The target is an HK97 family phage prohead protease from Bacillaceae, or possibly one domain of it.

Target sequence: MTKPLVISGYALCWNERAFIHDDQGKFYEQFLPGAFVDSIKKRNQTVRYSHFSSLDFASAETGQLTLFEDEKGLSFRIELENNHENRLLYNLVRDGQIRHVSVGFKNAEFKVTKRGRRSFRLIKRAELVEISIVENPAYKTSIVRVGCNNSRLELISKIDKALSR

Starting binder sequence: YDIEEMEKIMKKIGEQYSDEDEEEVIEIIEEFWFDLVSKNGDDNEEQRRKSKRMLPILIIMFLKLKRKQEKEKKAKEQ

Predicted structure:
Amino acid sequence: MTKPLVISGYALCWNERAFIHDDQGKFYEQFLPGAFVDSIKKRNQTVRYSHFSSLDFASAETGQLTLFEDEKGLSFRIELENNHENRLLYNLVRDGQIRHVSVGFKNAEFKVTKRGRRSFRLIKRAELVEISIVENPAYKTSIVRVGCNNSRLELISKIDKALSR
Amino acid sequence: YDIEEMEKIMKKIGEQYSDEDEEEVIEIIEEFWFDLVSKNGDDNEEQRRKSKRMLPILIIMFLKLKRKQEKEKKAKEQ
């Protein structure tokens, strides 16, 4: 019997500002607590590498991905099937080669504020689509590590697996 | 190195060597990567770090594409 491959961490922390430079311009962005509470109940998120759909590793629907908003941020636990490709990913995380995550989201509800020439988006609510393991995160306090020492995530993970059967 | 370009190359390798043993194709990918890195140089620490993590990512891409192809082939035969 092989041990499951577990990785966990924070996809983002509340009120952390990220500098965004995309097709719509340059702006600062941050997530307010509660942004994903309704979305994560749908259990329709996936885990990817660098947002590539061909590199899917886990899903909330199957109970492999567990998500929970706590006072610090959006926490996650990912249980990877113990196969060759997933072990390669696990080893990259274990060895510190990849240490961060990013969120993929849509339909954001946000308030815009301006300070001088700076535009700030305060995201109150969004639909979470994915957690992606990335080299260069928008939110620098994001982190992924092997194992899980979050007892609340461990409990929720057991519930999610039971519901997925 | 552009990860989107590498994904296309891994797809082509998977299709071209679809009948080969998995471990043999992984060796081909390793040789491809070694050749590519030697041609472009690797004189700084950042480039070496990137090279170190890119090879496992390429192998992951290949393995996932192969699993998908095997699944599709099995569905067709039924």
């Amino acid at each position: 019997m092989t041990k499951p491959l577990v990785i966990s961490g924070y996809a983002l922390c509340w009120n952390e500002r990220a500098f965004i430079h995309d097709d719509q311009g340059k702006f600062y962005e941050q997530f307010l607590p509660g942004a994903f509470v309704d979305s994560i109940k749908k259990r329709n998120q996936t885990v990817r590498y660098s947002h590539f759909s061909s590199l899917d590793f886990a899903s909330a629907e199957t109970g492999q991905l567990t998500l929970f908003e706590d006072e610090k941020g959006l926490s996650f636990r990912i249980e990877l099937e113990n196969n060759h490709e997933n072990r390669l990913l696990y080893n990259l995380v274990r060895d510190g080669q990849i240490r961060h995550v990013s969120v993929g989201f849509k339909n954001a509800e946000f308030k815009v504020t301006k300070r001088g020439r700076r535009s700030f988006r305060l995201i109150k609510r969004a639909e979470l689509v994915e957690i992606s393991i990335v080299e260069n995160p928008a939110y620098k306090t994001s982190i992924v590590r092997v194992g899980c020492n979050n007892s609340r995530l461990e409990l929720i993970s057991k519930i999610d697996k039971a519901l997925s059967r | 190195y552009d990860i989107e370009e590498m994904e296309k190359i891994m797809k082509k390798i998977g299709e071209q060597y679809s009948d080969e043993d998995e471990e043999e194709v992984i060796e081909i990918i390793e040789e491809f990567w070694f050749d590519l890195v030697s041609k472009n140089g690797d004189d700084n620490e950042e480039q070496r770090r990137k090279s170190k993590r890119m090879l496992p990512i390429l192998i992951i891409m290949f393995l996932k594409l192969k699993r998908k192809q095997e699944k599709e082939k099995k569905a067709k035969e039924q």

All structures and outcomes described here were computed, and none has been tested by experiment.

The first step combined I3D, in the binder's first helix, with R67K, in its third. I3 had rested against target Y49 and F52, and R67 had formed a salt bridge with target E85. The variant was predicted to engage the target less strongly than the starting design, which remained the working design. K67 preserved the salt bridge, while D3 kept F52, lost Y49 and hydrogen-bonded to target S50. Placing a charge beside aromatic rings may have been costly, although the two substitutions were not tested separately.

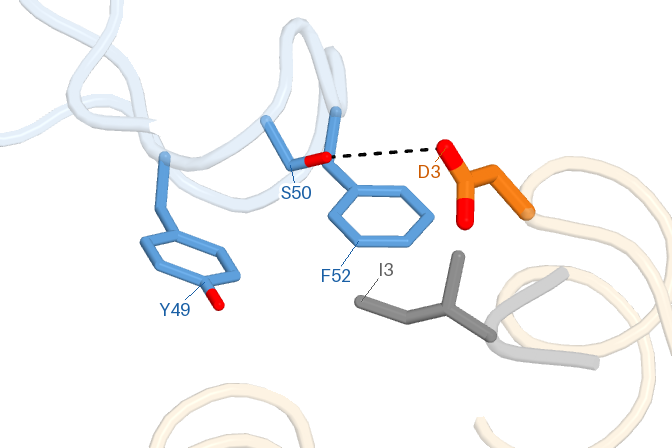
I3D near target Y49, S50 and F52, with the old side chain in gray, the new one in orange and target residues in blue. Dashes in these pictures mark polar contacts in a single prediction; only those that persist from model to model count as bonds in the text.

Step 2 paired I3A with E4Y, replacing neighbors that both touched target F52. Under these substitutions the modelled interface became weaker, and they were set aside. A3 reached F52 but not Y49, and Y4 only grazed F52, so the pair probably covered this aromatic patch less well.

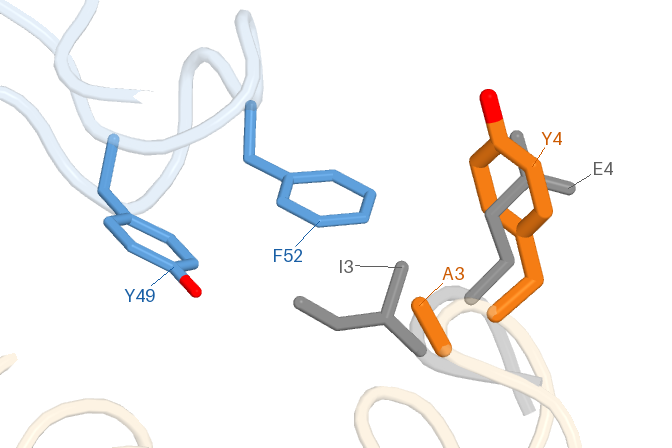
I3A and E4Y with target Y49 and F52.

Step 3 introduced R53I in the third helix, where the arginine had lain against target E135 and formed a salt bridge with it. With R53I in place, the binder outperformed the working design in the prediction and replaced it. I53 still touched E135 and also met target Q97 and I98, while binder K52 gained contact with Q97. An exposed salt bridge is often worth little in water, and nonpolar packing against I98 apparently more than repaid its loss.

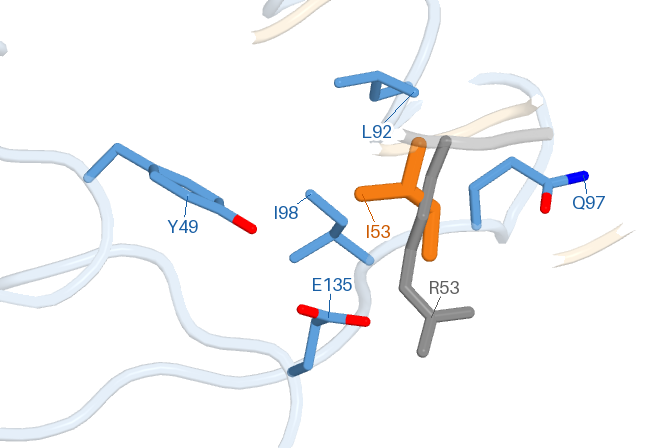
R53I among target Y49, L92, Q97, I98 and E135.

Step 4 made the substitution K64R in the same helix. The lysine had lain along target L55, D56 and F57, donating a hydrogen bond to the D56 backbone. This variant was predicted to bind less strongly than the working design and was dropped. R64 kept that bond, added one to the backbone of target S54 and touched E85, but lost F57. The broad guanidinium group may have fitted this loop less well than the slender lysine.

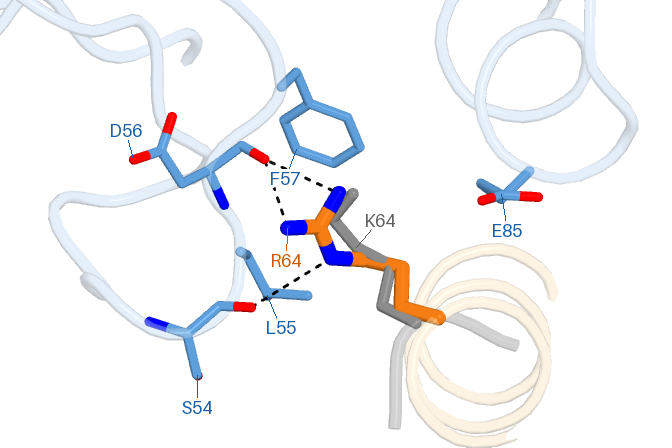
K64R beside target S54, L55, D56, F57 and E85.

Step 5 tested I57D, at a third-helix position that had contacted target Y49 and L92 in the starting design. The computed interface became far weaker, and isoleucine was retained. The aspartate variant could not be placed on the target reliably, so its contacts were unknown. Burying a carboxylate among nonpolar groups strips away its water without compensation, which was a likely cause.

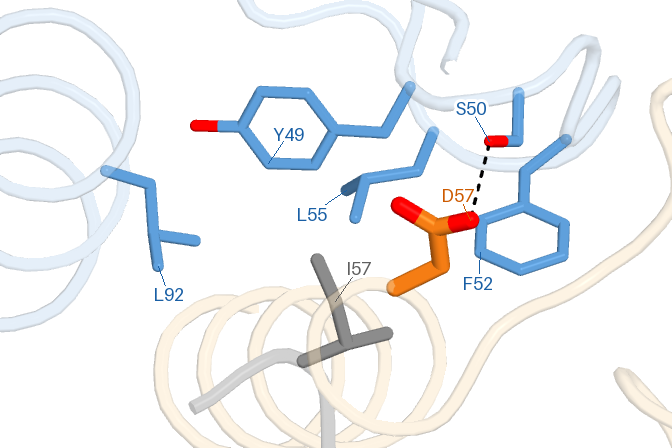
I57D with target Y49, S50, F52, L55 and L92.

Step 6 returned to binder position 53 with I53H, replacing the isoleucine that touched target Q97, I98 and E135. The resulting binder was predicted to underperform the working design by a wide margin and was discarded. H53 touched only E135, and binder K52 lost Q97. Like the original arginine, histidine missed I98, supporting the inference that this site favored an aliphatic side chain.

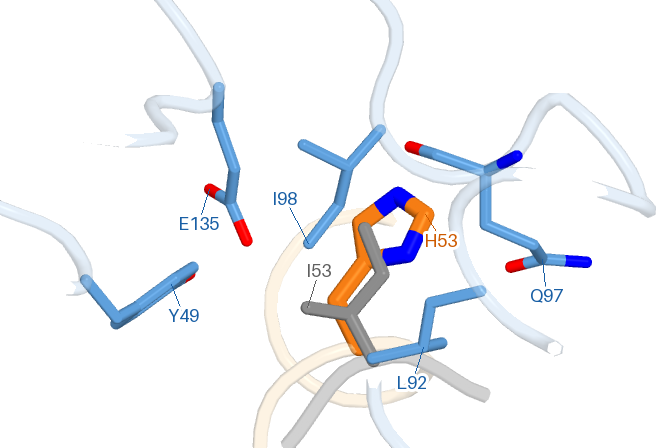
I53H among target Y49, L92, Q97, I98 and E135.

Step 7 combined K50H and L65F, at third-helix positions that had made no consistent contact with the target. In the model this variant engaged the target more strongly, and it became the working design. H50 lay against target E135 and hydrogen-bonded to it, F65 stayed clear of the target, and binder K52 lost Q97. Restoring a polar partner to E135 plausibly helped, but an effect of F65 on the binder's own fold could not be excluded.

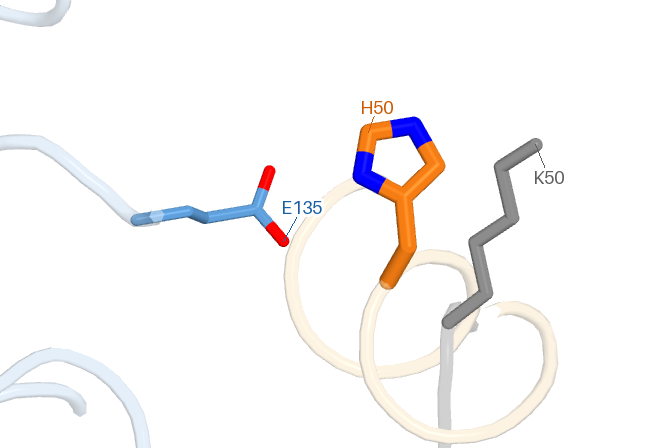
K50H beside target E135.

Step 8 brought together I26M in the second helix and I59V in the third. I26 had brushed target H84, and I59 had rested on target L88. The predicted interface became weaker, so neither was kept. M26 made fuller contact with H84, V59 still reached L88, and binder I57 regained a lapsed contact with target L92. These contacts did not explain the decline.

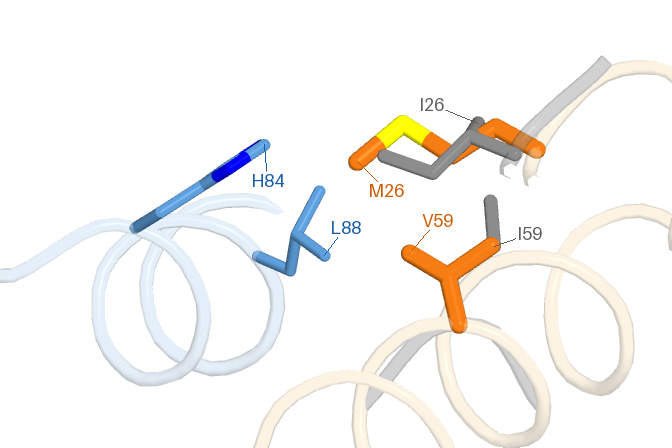
I59V and I26M with target H84 and L88.

Step 9 introduced M54Q, replacing a third-helix methionine that had no persistent target contact. With it in place, the modelled binder fell short of the working design, and methionine stayed. Q54 made no persistent contact either. The effect was presumably indirect, perhaps through poorer packing within the binder.

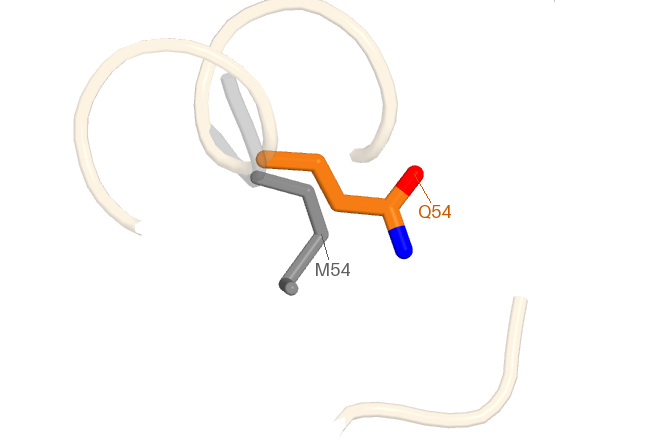
M54Q, with no target residue near enough to be drawn.

Step 10 paired L63M with K64L. L63 had contacted target H84 and E85, while K64 had touched L55 and F57 and bonded to the D56 backbone. The variant was predicted to engage the target far less strongly and was rejected. M63 kept the same partners. L64 touched L55, F57 and E85 but could not donate the hydrogen bond. That loss was the most evident explanation, though M63 may have contributed.

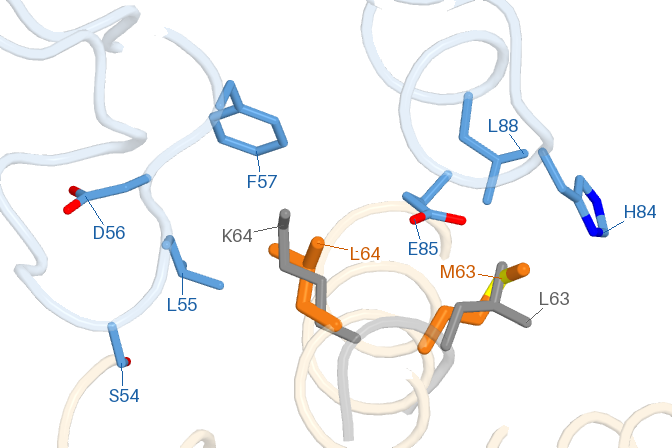
K64L and L63M with target S54, L55, D56, F57, H84, E85 and L88.

Step 11 tested I57F, replacing an isoleucine whose steady partner in the working design was target Y49. The computed interface became far weaker, and isoleucine again stayed. F57 of the binder reached target Y49, L89, L92 and I98, so lost contact was not the explanation. The rigid ring may have crowded the site. Taken with I57D, this suggested that both size and nonpolar character mattered here.

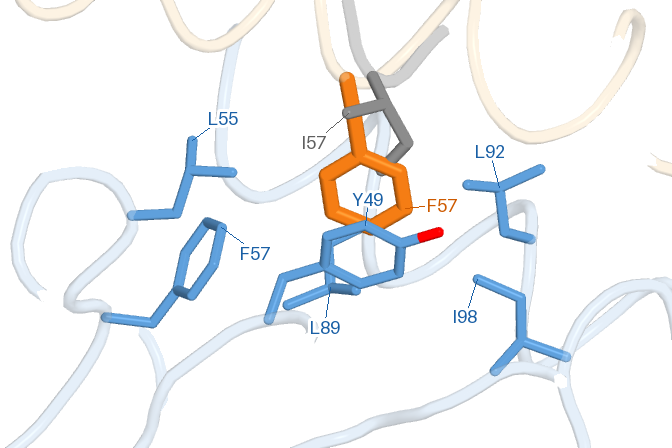
Binder substitution I57F among target Y49, L55, F57, L89, L92 and I98.

Step 12 combined I3L with K52E. I3 had touched target Y49 and F52, whereas binder K52 no longer had a steady partner. This binder was predicted to outperform the working design, and both substitutions were carried forward. L3 contacted only F52, binder E7 also settled against that ring, and binder E52 grazed target Q97. Leucine's greater helix propensity or the altered surface charge might have helped, but the contacts did not decide between them. The result also showed that losing Y49 at position 3 could be tolerated.

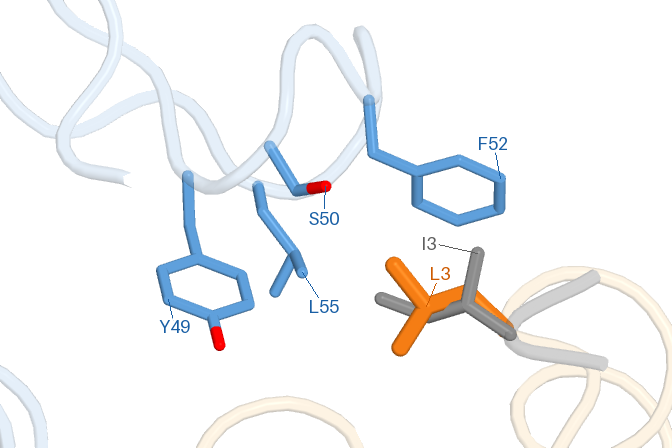
I3L near target Y49, S50, F52 and L55.

Step 13 introduced L3W and P56W. L3 had rested on target F52, and P56, in the third helix, on target L92. The variant was predicted to bind less strongly, leaving the working design unchanged. W3 spread across target Y49, S50, F52 and L55, and W56 reached L88 as well as L92. Binder K64 and R67 also gained contacts, but E4 lost target F52, I59 lost L88 and I60 lost E85. The bulky rings may have displaced neighbors that already fitted well.

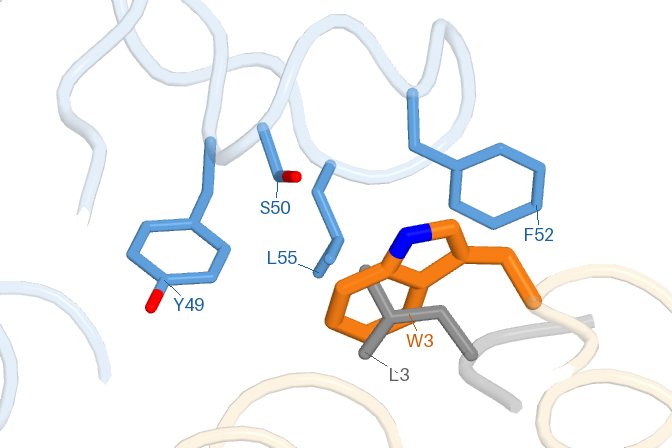
L3W near target Y49, S50, F52 and L55.

Step 14 applied M54Q to the updated working design, in which the methionine still lacked a steady target partner. The modelled interface again became weaker, and the substitution was dropped. Q54 also lacked a partner, consistent with an indirect role for this position.

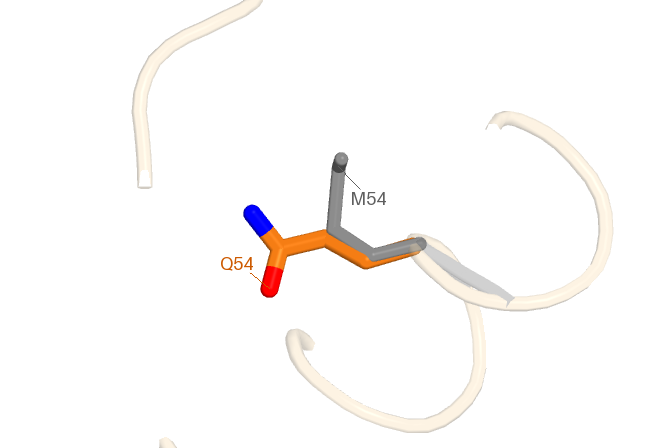
M54Q, with no target residue within drawing range.

Step 15 combined M54Q with K11R in the first helix, where neither original residue had touched the target consistently. The binder was predicted to underperform the working design, and the pair was not adopted. Neither new side chain made steady contact. M54Q alone could have accounted for the decline, leaving the effect of K11R unresolved.

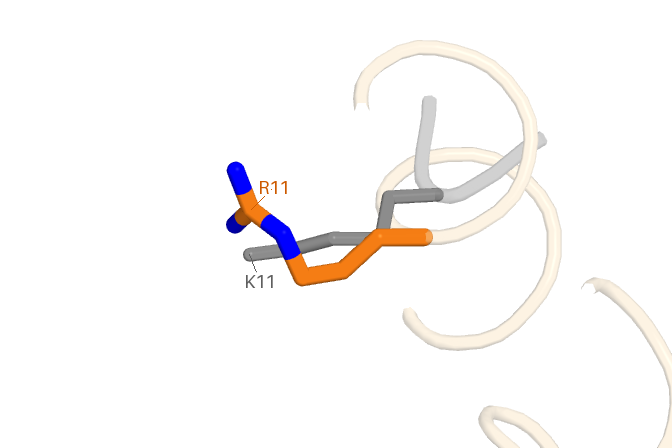
K11R, with no target residue close enough to show.

The best design overall was the one from step 12, carrying I3L, K50H, K52E, R53I and L65F. It was predicted to bind far better than the starting design, with a confidently modelled interface.

Final binder sequence: YDLEEMEKIMKKIGEQYSDEDEEEVIEIIEEFWFDLVSKNGDDNEEQRRHSEIMLPILIIMFLKFKRKQEKEKKAKEQ

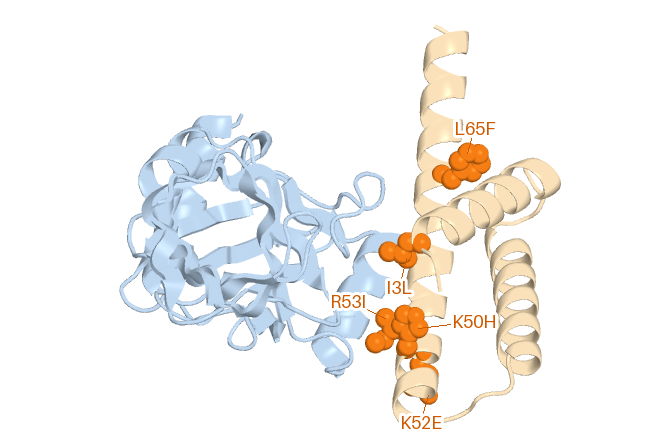
The final complex, with the target in pale blue, the binder in pale orange and side chains that differ from the start as orange spheres.

Against this target, the predictions favored a third helix presenting medium-sized aliphatic side chains. Binder I53 met target I98 and Q97, I57 met Y49, and I60 lay among F57, E85, L88 and L89, flanked by P56, I59, M61 and L63. Polar partners lined this core: H50 for target E135, K64 for the D56 backbone, R67 for E85 and E7 for S54. In the first helix, L3, E4 and E7 covered target F52. Of these preferences, isoleucine at 53 and 57, lysine at 64 and the noncontacting methionine at 54 were supported by single substitutions, while the rest came from paired changes or modelled contacts alone. The predictions disfavored aspartate or phenylalanine at 57, histidine or arginine at 53, arginine at 64 and glutamine at 54. Paired changes also cautioned against removing the hydrogen-bond donor at 64 or adding tryptophans at 3 and 56, where broader contact did not bring stronger predicted binding.